# Interface replacements in a nanobody modelled against a HicA family toxin

The target was a bacterial addiction module toxin of the HicA family.

Target sequence: MPRLPVINHKKLEKVLKNLGFEEIRQKGSHAFFKRFSDGKTTVVPKHNGDLGKGLLRKILNEIDLSIGELEKRLRK

Starting nanobody, numbered sequentially along the chain: QVQLQESGGGLVQAGGSLRLSCAASGNISSFSWSGWYRQAPGKEREFVAGINRNGIILYADSVKGRFTISRDNAKNTVYLQMNSLKPEDTAVYYCAVLDPRYPSTRGVPLYWGQGTQVTVSS

Modelled complex:
């Protein structure tokens, strides 16, 4: 089982944009992303520091991205 | 705010090609997303192809290898080159863009063109 990487919101947002997600709204520190090819959505908090592991898992599930694929995109 | 005009639709035999154009009233470099969608009679509108500001391109599985999206910032135009057309591609094709300069209370909305008819005969 691949280990969940420790990343901040900036790195995750770059991955989201490379997957075709666009930021459509921000409410407080929370940015809402939508992919207009399939309508999938997710929410990323823009707080300093690393994303919590539970939240990152939730986001990966919402966007149907495996940990292995996330790691590949982060190496770029 | 954003006005879009599609052109290039028409009647073509299966195996043929068409190029659709979507001319925008504004500077297309400001669009975070530009896309083509289509709606066949009795079906829901579906995604065909899209390109974001960073040049990331997405295609629906049904058109991969046959359709190519591109943009020309100097002409403020987004293109859809459609090759190897099939009767199943018959639909009204719509251009849509996401312009983050014009948000609403529900976020940044898509702006849609009026559509152009593509008919592929067998």

All structures and effects on binding described here were computed, not measured, and reflect how a predictive model judged each interface.

## CDR3 and CDR1 near target F36

The first round made the replacement L98→I in CDR3, which was computed to be strongly unfavorable. In the starting design, the binder's L98 lay against target E22, on a strand, and target F36, in a loop. With isoleucine, the model could not place the nanobody on the target with confidence. The two side chains are equally large and similarly hydrophobic, but isoleucine branches next to the backbone, so the likely difficulty was one of shape. The starting sequence remained the working design.

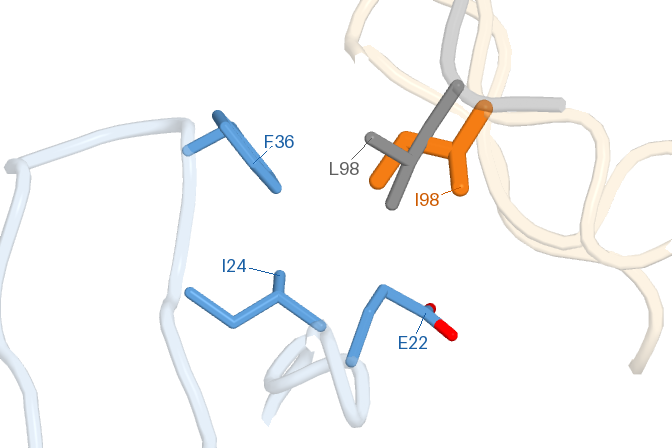
L98→I beside target E22, I24 and F36, with the old side chain in gray, the new one in orange and target residues in blue. Each close-up shows one of several predicted models, with close polar atoms joined by dashes; the text follows the consensus of the predictions, so the two can differ.

Round 2 combined S32→I in CDR1 with G107→D in CDR3, and computed binding fell sharply. Both original residues lay at the margin of the interface, S32 grazing target E22 and G107 grazing target I24 and R25. The variant had no reliable docked arrangement. An aspartate might have been expected to pair with target R25, but each replacement also added bulk close to the target. Either could have been responsible, and neither was retained.

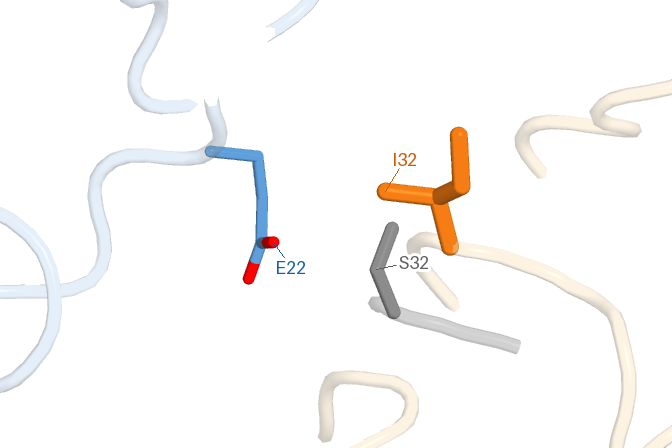
S32→I near target E22.

In round 3, W33→F + S104→R was computed to be highly unfavorable. The CDR1 residue W33 had rested against target F36, whereas S104 in CDR3 had no persistent contact with the target. No well-defined complex was predicted for the variant. Phenylalanine preserves aromatic character with a smaller ring system, which may have covered target F36 less well. An effect of the new arginine on the CDR3 loop could not be excluded, however, and the pair was discarded.

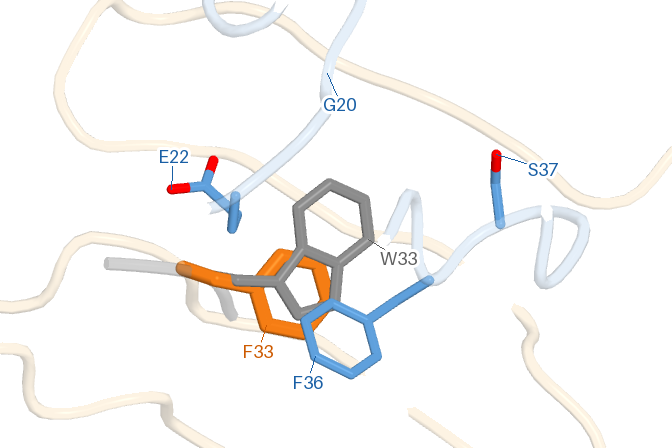
W33→F among target G20, E22, F36 and S37.

## The CDR2 flank and the CDR3 loop

The CDR2 replacement L58→Y, tested in round 4, brought computed binding down by a wide margin. The binder's leucine had packed against target R35, and with tyrosine the placement of the nanobody became uncertain. An aromatic ring can stack favorably on an arginine, but this one may have been too long and rigid for the available space. Leucine was kept.

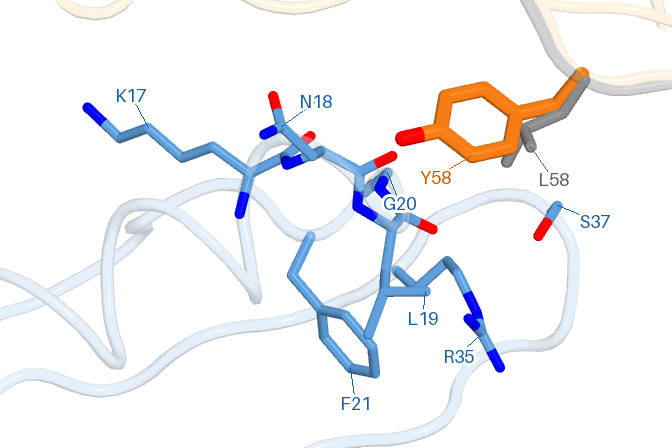
L58→Y, superposed on the earlier design's pose, near target G20, F21, R35 and S37.

Round 5 tested S32→I + N52→K, and the computed effect was again very unfavorable. N52, in CDR2, had formed hydrogen bonds to the backbone of target K17, a helical residue, and to target E22, which the binder's S32 only brushed. The variant could not be docked convincingly. Lysine offers a charge complementary to glutamate, but its long, flexible chain probably could not reproduce the close geometry of the asparagine amide. Since S32→I was also present, the loss could not be assigned to lysine alone. The working design was unchanged.

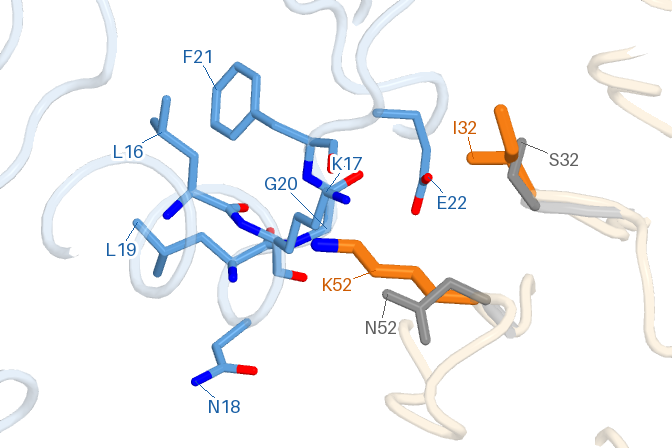
N52→K and S32→I, superposed on the earlier design's pose, near target K17, G20, F21 and E22.

With G107→S alone, in round 6, computed binding dropped steeply. The glycine had made only glancing contact with target I24 and R25, yet its replacement left the model without a dependable binding position. So light a contact does not explain the result. Glycine permits backbone angles and close approaches that other residues do not, and CDR3 may have needed that freedom here, which would also be consistent with the aspartate variant of round 2. Glycine stayed in place.

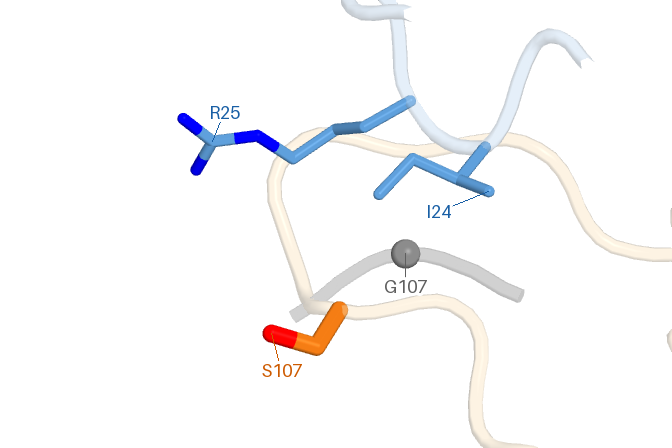
G107→S, superposed on the earlier design's pose, beside target I24 and R25.

Round 7 introduced L58→N + V108→G, a combination computed to be favorable. Binder position 58 exchanged its contact with target R35 for one with target S37, a plausible neighbor for a small polar side chain. In CDR3, V108 had packed against target I24 and shared a backbone hydrogen bond with it, whereas G108 had no lasting contact.

New packing appeared elsewhere: the binder's P109 met target I24, W33 reached target E22, and the framework residue F47 engaged target F36. Smaller side chains may have allowed the two surfaces to settle together more closely, although the contribution of each replacement was not resolved. The double variant became the working design.

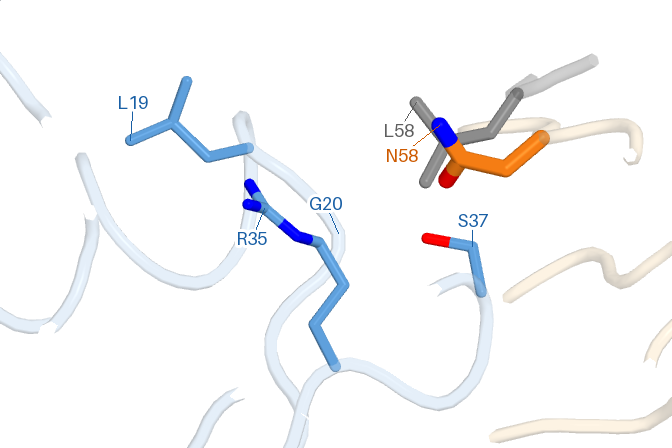
L58→N near target L19, G20, R35 and S37.

For S32→L + L110→I, in round 8, the computed change was large and unfavorable. The CDR3 residue L110 had been one of the hydrophobic side chains around target F36, while S32 still lay just within reach of target E22. The variant yielded no trustworthy model of the complex. Moving the branch point at position 110 could have spoiled the fit to the target's ring, or a leucine at position 32 could have crowded the glutamate. Neither replacement was carried forward.

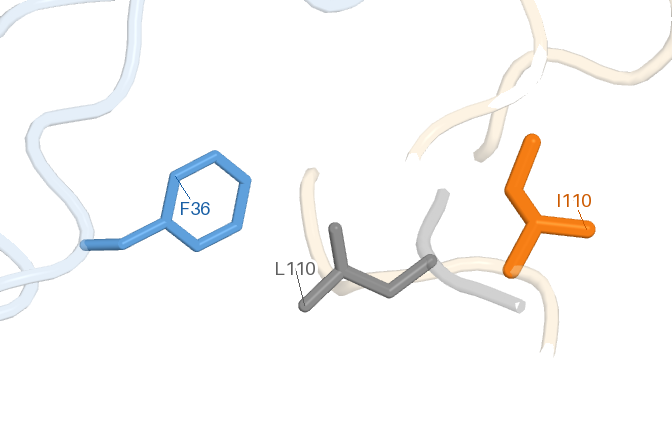
L110→I beside target F36.

Round 9 paired W33→F with P103→S, and computed binding went down substantially. By this stage the binder's W33 spanned target E22 and F36, and P103 in CDR3 lightly touched target I24. The predicted docking became unreliable. Phenylalanine had now appeared in two unfavorable variants, which cast suspicion on the smaller ring, but removing a proline could independently have loosened CDR3. Both original residues were retained.

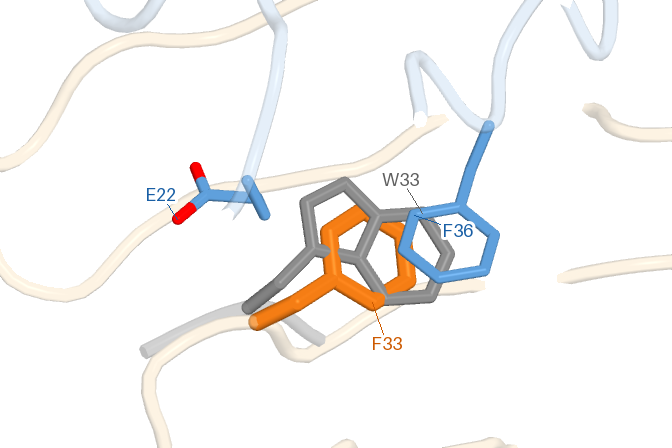
W33→F beside target E22 and F36.

## CDR2 and CDR1 around target K17 and E22

In round 10, R53→S in CDR2 raised computed binding. The arginine had made no consistent contact with the target, whereas the serine formed a hydrogen bond to target K17. A long, positively charged side chain is a poor neighbor for a lysine, so the gain plausibly came both from removing that charge and from supplying a short hydroxyl-bearing group. S53 was incorporated into the working design.

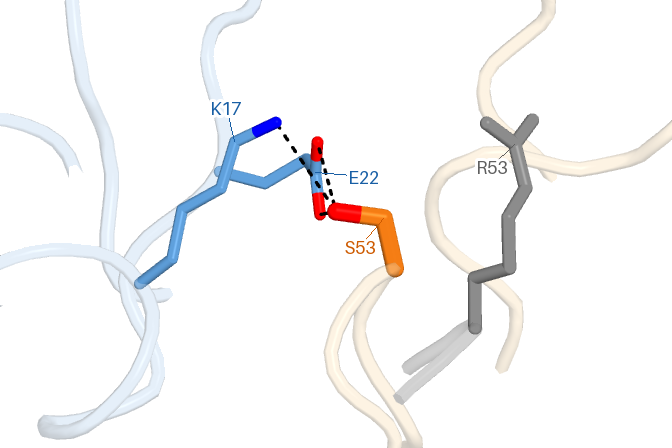
R53→S near target K17 and E22.

The adjacent replacement N52→R, in round 11, was computed to be markedly unfavorable. The asparagine had been hydrogen bonded to the backbone of target K17. Arginine found no stable partner, and the nanobody adopted a different pose. As with lysine in round 5, a long basic side chain seemed unable to take over from a compact amide lying close to the target's main chain. N52 was kept.

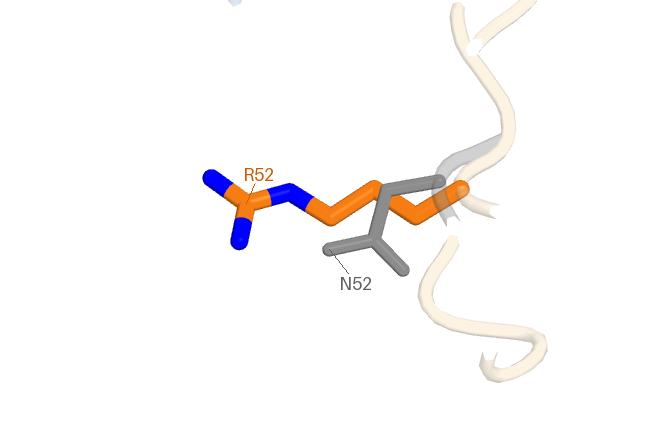
N52→R, with the earlier binder superposed on the variant's pose and no target residue near enough to be drawn.

Computed binding also declined sharply with W33→I in round 12. The binder's tryptophan had lain across target E22 and F36, and the isoleucine variant could not be positioned with any certainty. This single replacement indicated that hydrophobicity was insufficient at position 33, which probably required the broad, flat surface of the indole. The working design retained tryptophan.

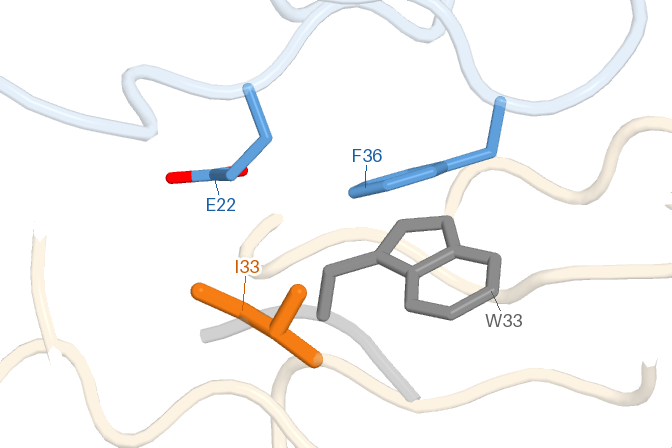
W33→I beside target E22 and F36.

Round 13 examined N52→S, which was computed to be severely unfavorable. In place of a complex in which N52 bonded to the backbone of target K17, the model gave no clear binding mode. Serine can form hydrogen bonds, but it is shorter than asparagine and may not have reached the same partner. With both longer and shorter residues disfavored, the position appeared to depend on the particular length and geometry of asparagine, which remained in the design.

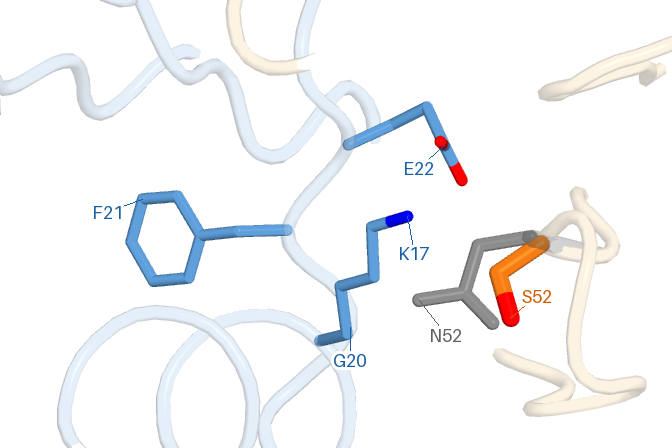
N52→S, superposed on the earlier design's pose, near target K17, G20, F21 and E22.

## Contacts with the target loops at G20 and S37

In round 14, N58→S was computed to be favorable. The binder's asparagine had packed against target S37, while the serine only skimmed it, so additional contact at this position did not account for the gain. The series as a whole suggested limited space: tyrosine was disfavored, asparagine replaced leucine in a favorable pair, and serine improved on asparagine. S58 was carried into the working design.

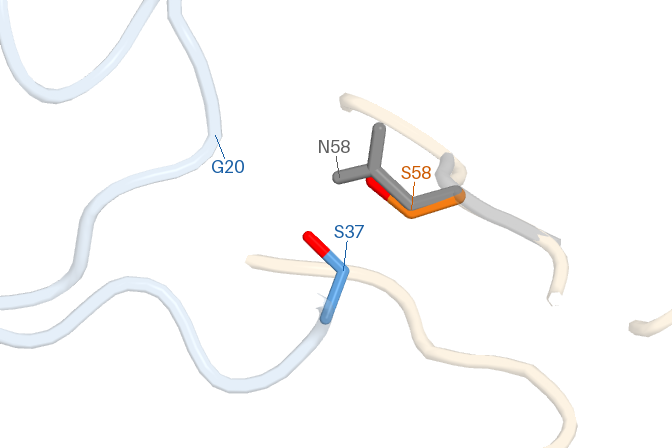
N58→S near target G20 and S37.

Round 15 made the CDR1 replacement W33→V, and computed binding went down heavily. Valine preserved the contact with target E22 but no longer reached target F36. The effect extended into CDR3, where P109 lost its contact with target I24 and L110 lost its contact with target F36. The tryptophan thus seemed to support the surrounding hydrophobic cluster as well as contributing to it, an interpretation consistent with the phenylalanine and isoleucine variants. Valine was not adopted.

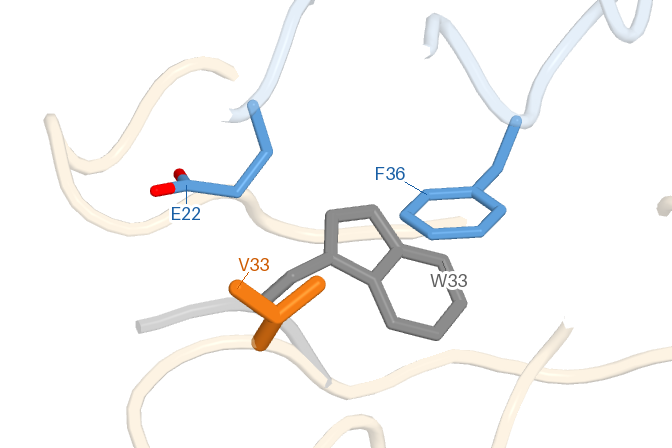
W33→V beside target E22 and F36.

The CDR2 replacement I56→R, in round 16, was computed to be strongly unfavorable. Isoleucine had rested against target N18 and G20, where the helix gives way to a loop. Arginine instead packed against target K17, hydrogen bonded to the backbone of target K17 and F21, and formed a salt bridge with target E22.

These interactions came with a shift in pose. The binder's P103 gained contact with target R25, but W33 left target E22, P109 left target I24, and N52 lost its hydrogen bond to the backbone of target K17. The arginine apparently satisfied its own polar groups at the expense of the wider interface, and isoleucine was retained.

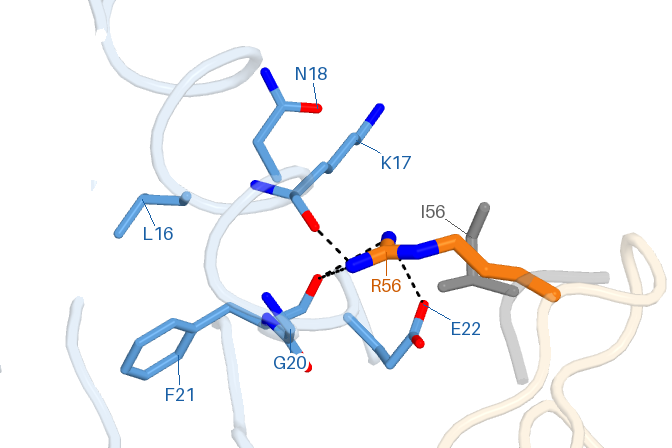
I56→R near target K17, N18, G20, F21 and E22, with the earlier binder superposed on the variant's pose.

Round 17 combined S53→R + I56→G, for which computed binding fell greatly. In the working design, S53 was hydrogen bonded to target K17 and E22, with its backbone also bonding to target E22, while I56 covered target N18 and G20. Neither new residue maintained contact with the target, and the nanobody took up another pose. Arginine at position 53 had already compared poorly with serine, and glycine offered no side chain for packing, so both may have contributed. The pair was set aside.

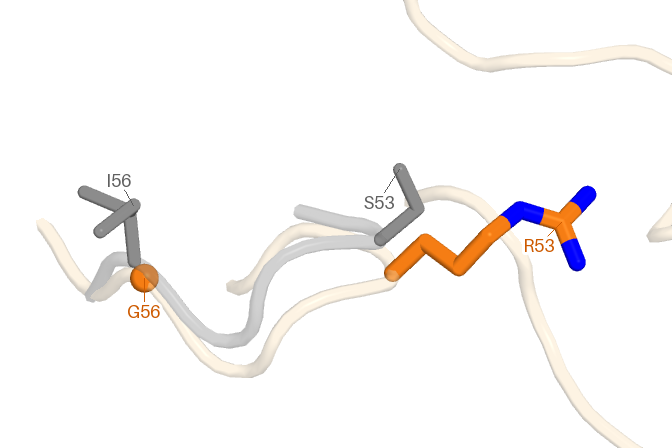
I56→G and S53→R, with the earlier binder superposed on the variant's pose and no target residue near enough to be drawn.

## The resulting interface

The best design was the one reached in round 14, which differed from the start by R53→S + L58→S + V108→G. Its computed binding was far higher than that of the starting nanobody, and its interface was predicted with confidence.

Final sequence: QVQLQESGGGLVQAGGSLRLSCAASGNISSFSWSGWYRQAPGKEREFVAGINSNGIISYADSVKGRFTISRDNAKNTVYLQMNSLKPEDTAVYYCAVLDPRYPSTRGGPLYWGQGTQVTVSS

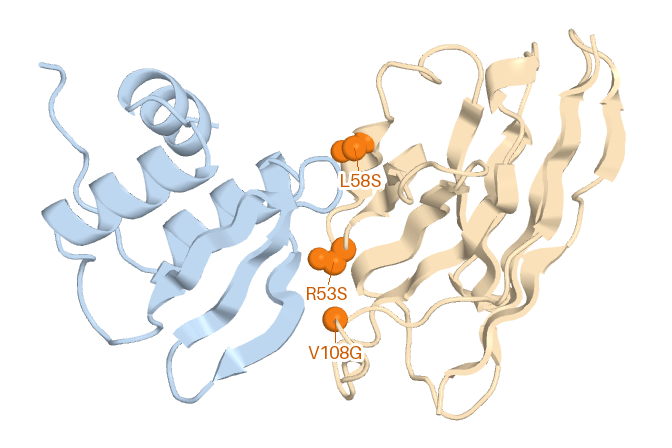
The whole final complex, with the target in pale blue, the binder in pale orange and the side chains that differ from the start as orange spheres.

The predictions favored a closely fitted hydrophobic surface over target F36 and I24. In the final model, the binder's W33, F47, P109 and L110 surrounded target F36, while L98 and P109 lay against target I24. Tryptophan was preferred at position 33, where it also joined S32 against target E22, and leucine was preferred to isoleucine at position 98. The case for leucine at position 110 rested only on a paired replacement.

Around target K17, N18 and E22, the predictions favored short, neutral polar residues in CDR2. The binder's N52 bonded to the backbone of target K17 and F21, S53 to target K17 and E22, and N54 to target N18, with the hydrophobic I56 covering target N18 and G20. Small residues were favored along the flanks: serine at position 58, glycine at 107 and, as part of a pair, glycine at 108.

The changes to avoid, on these predictions, were a smaller side chain at binder position 33, a departure from asparagine at 52, an aromatic ring at 58 and the loss of glycine at 107. Arginine was disfavored at positions 52, 53 and 56, even where it formed a salt bridge with target E22.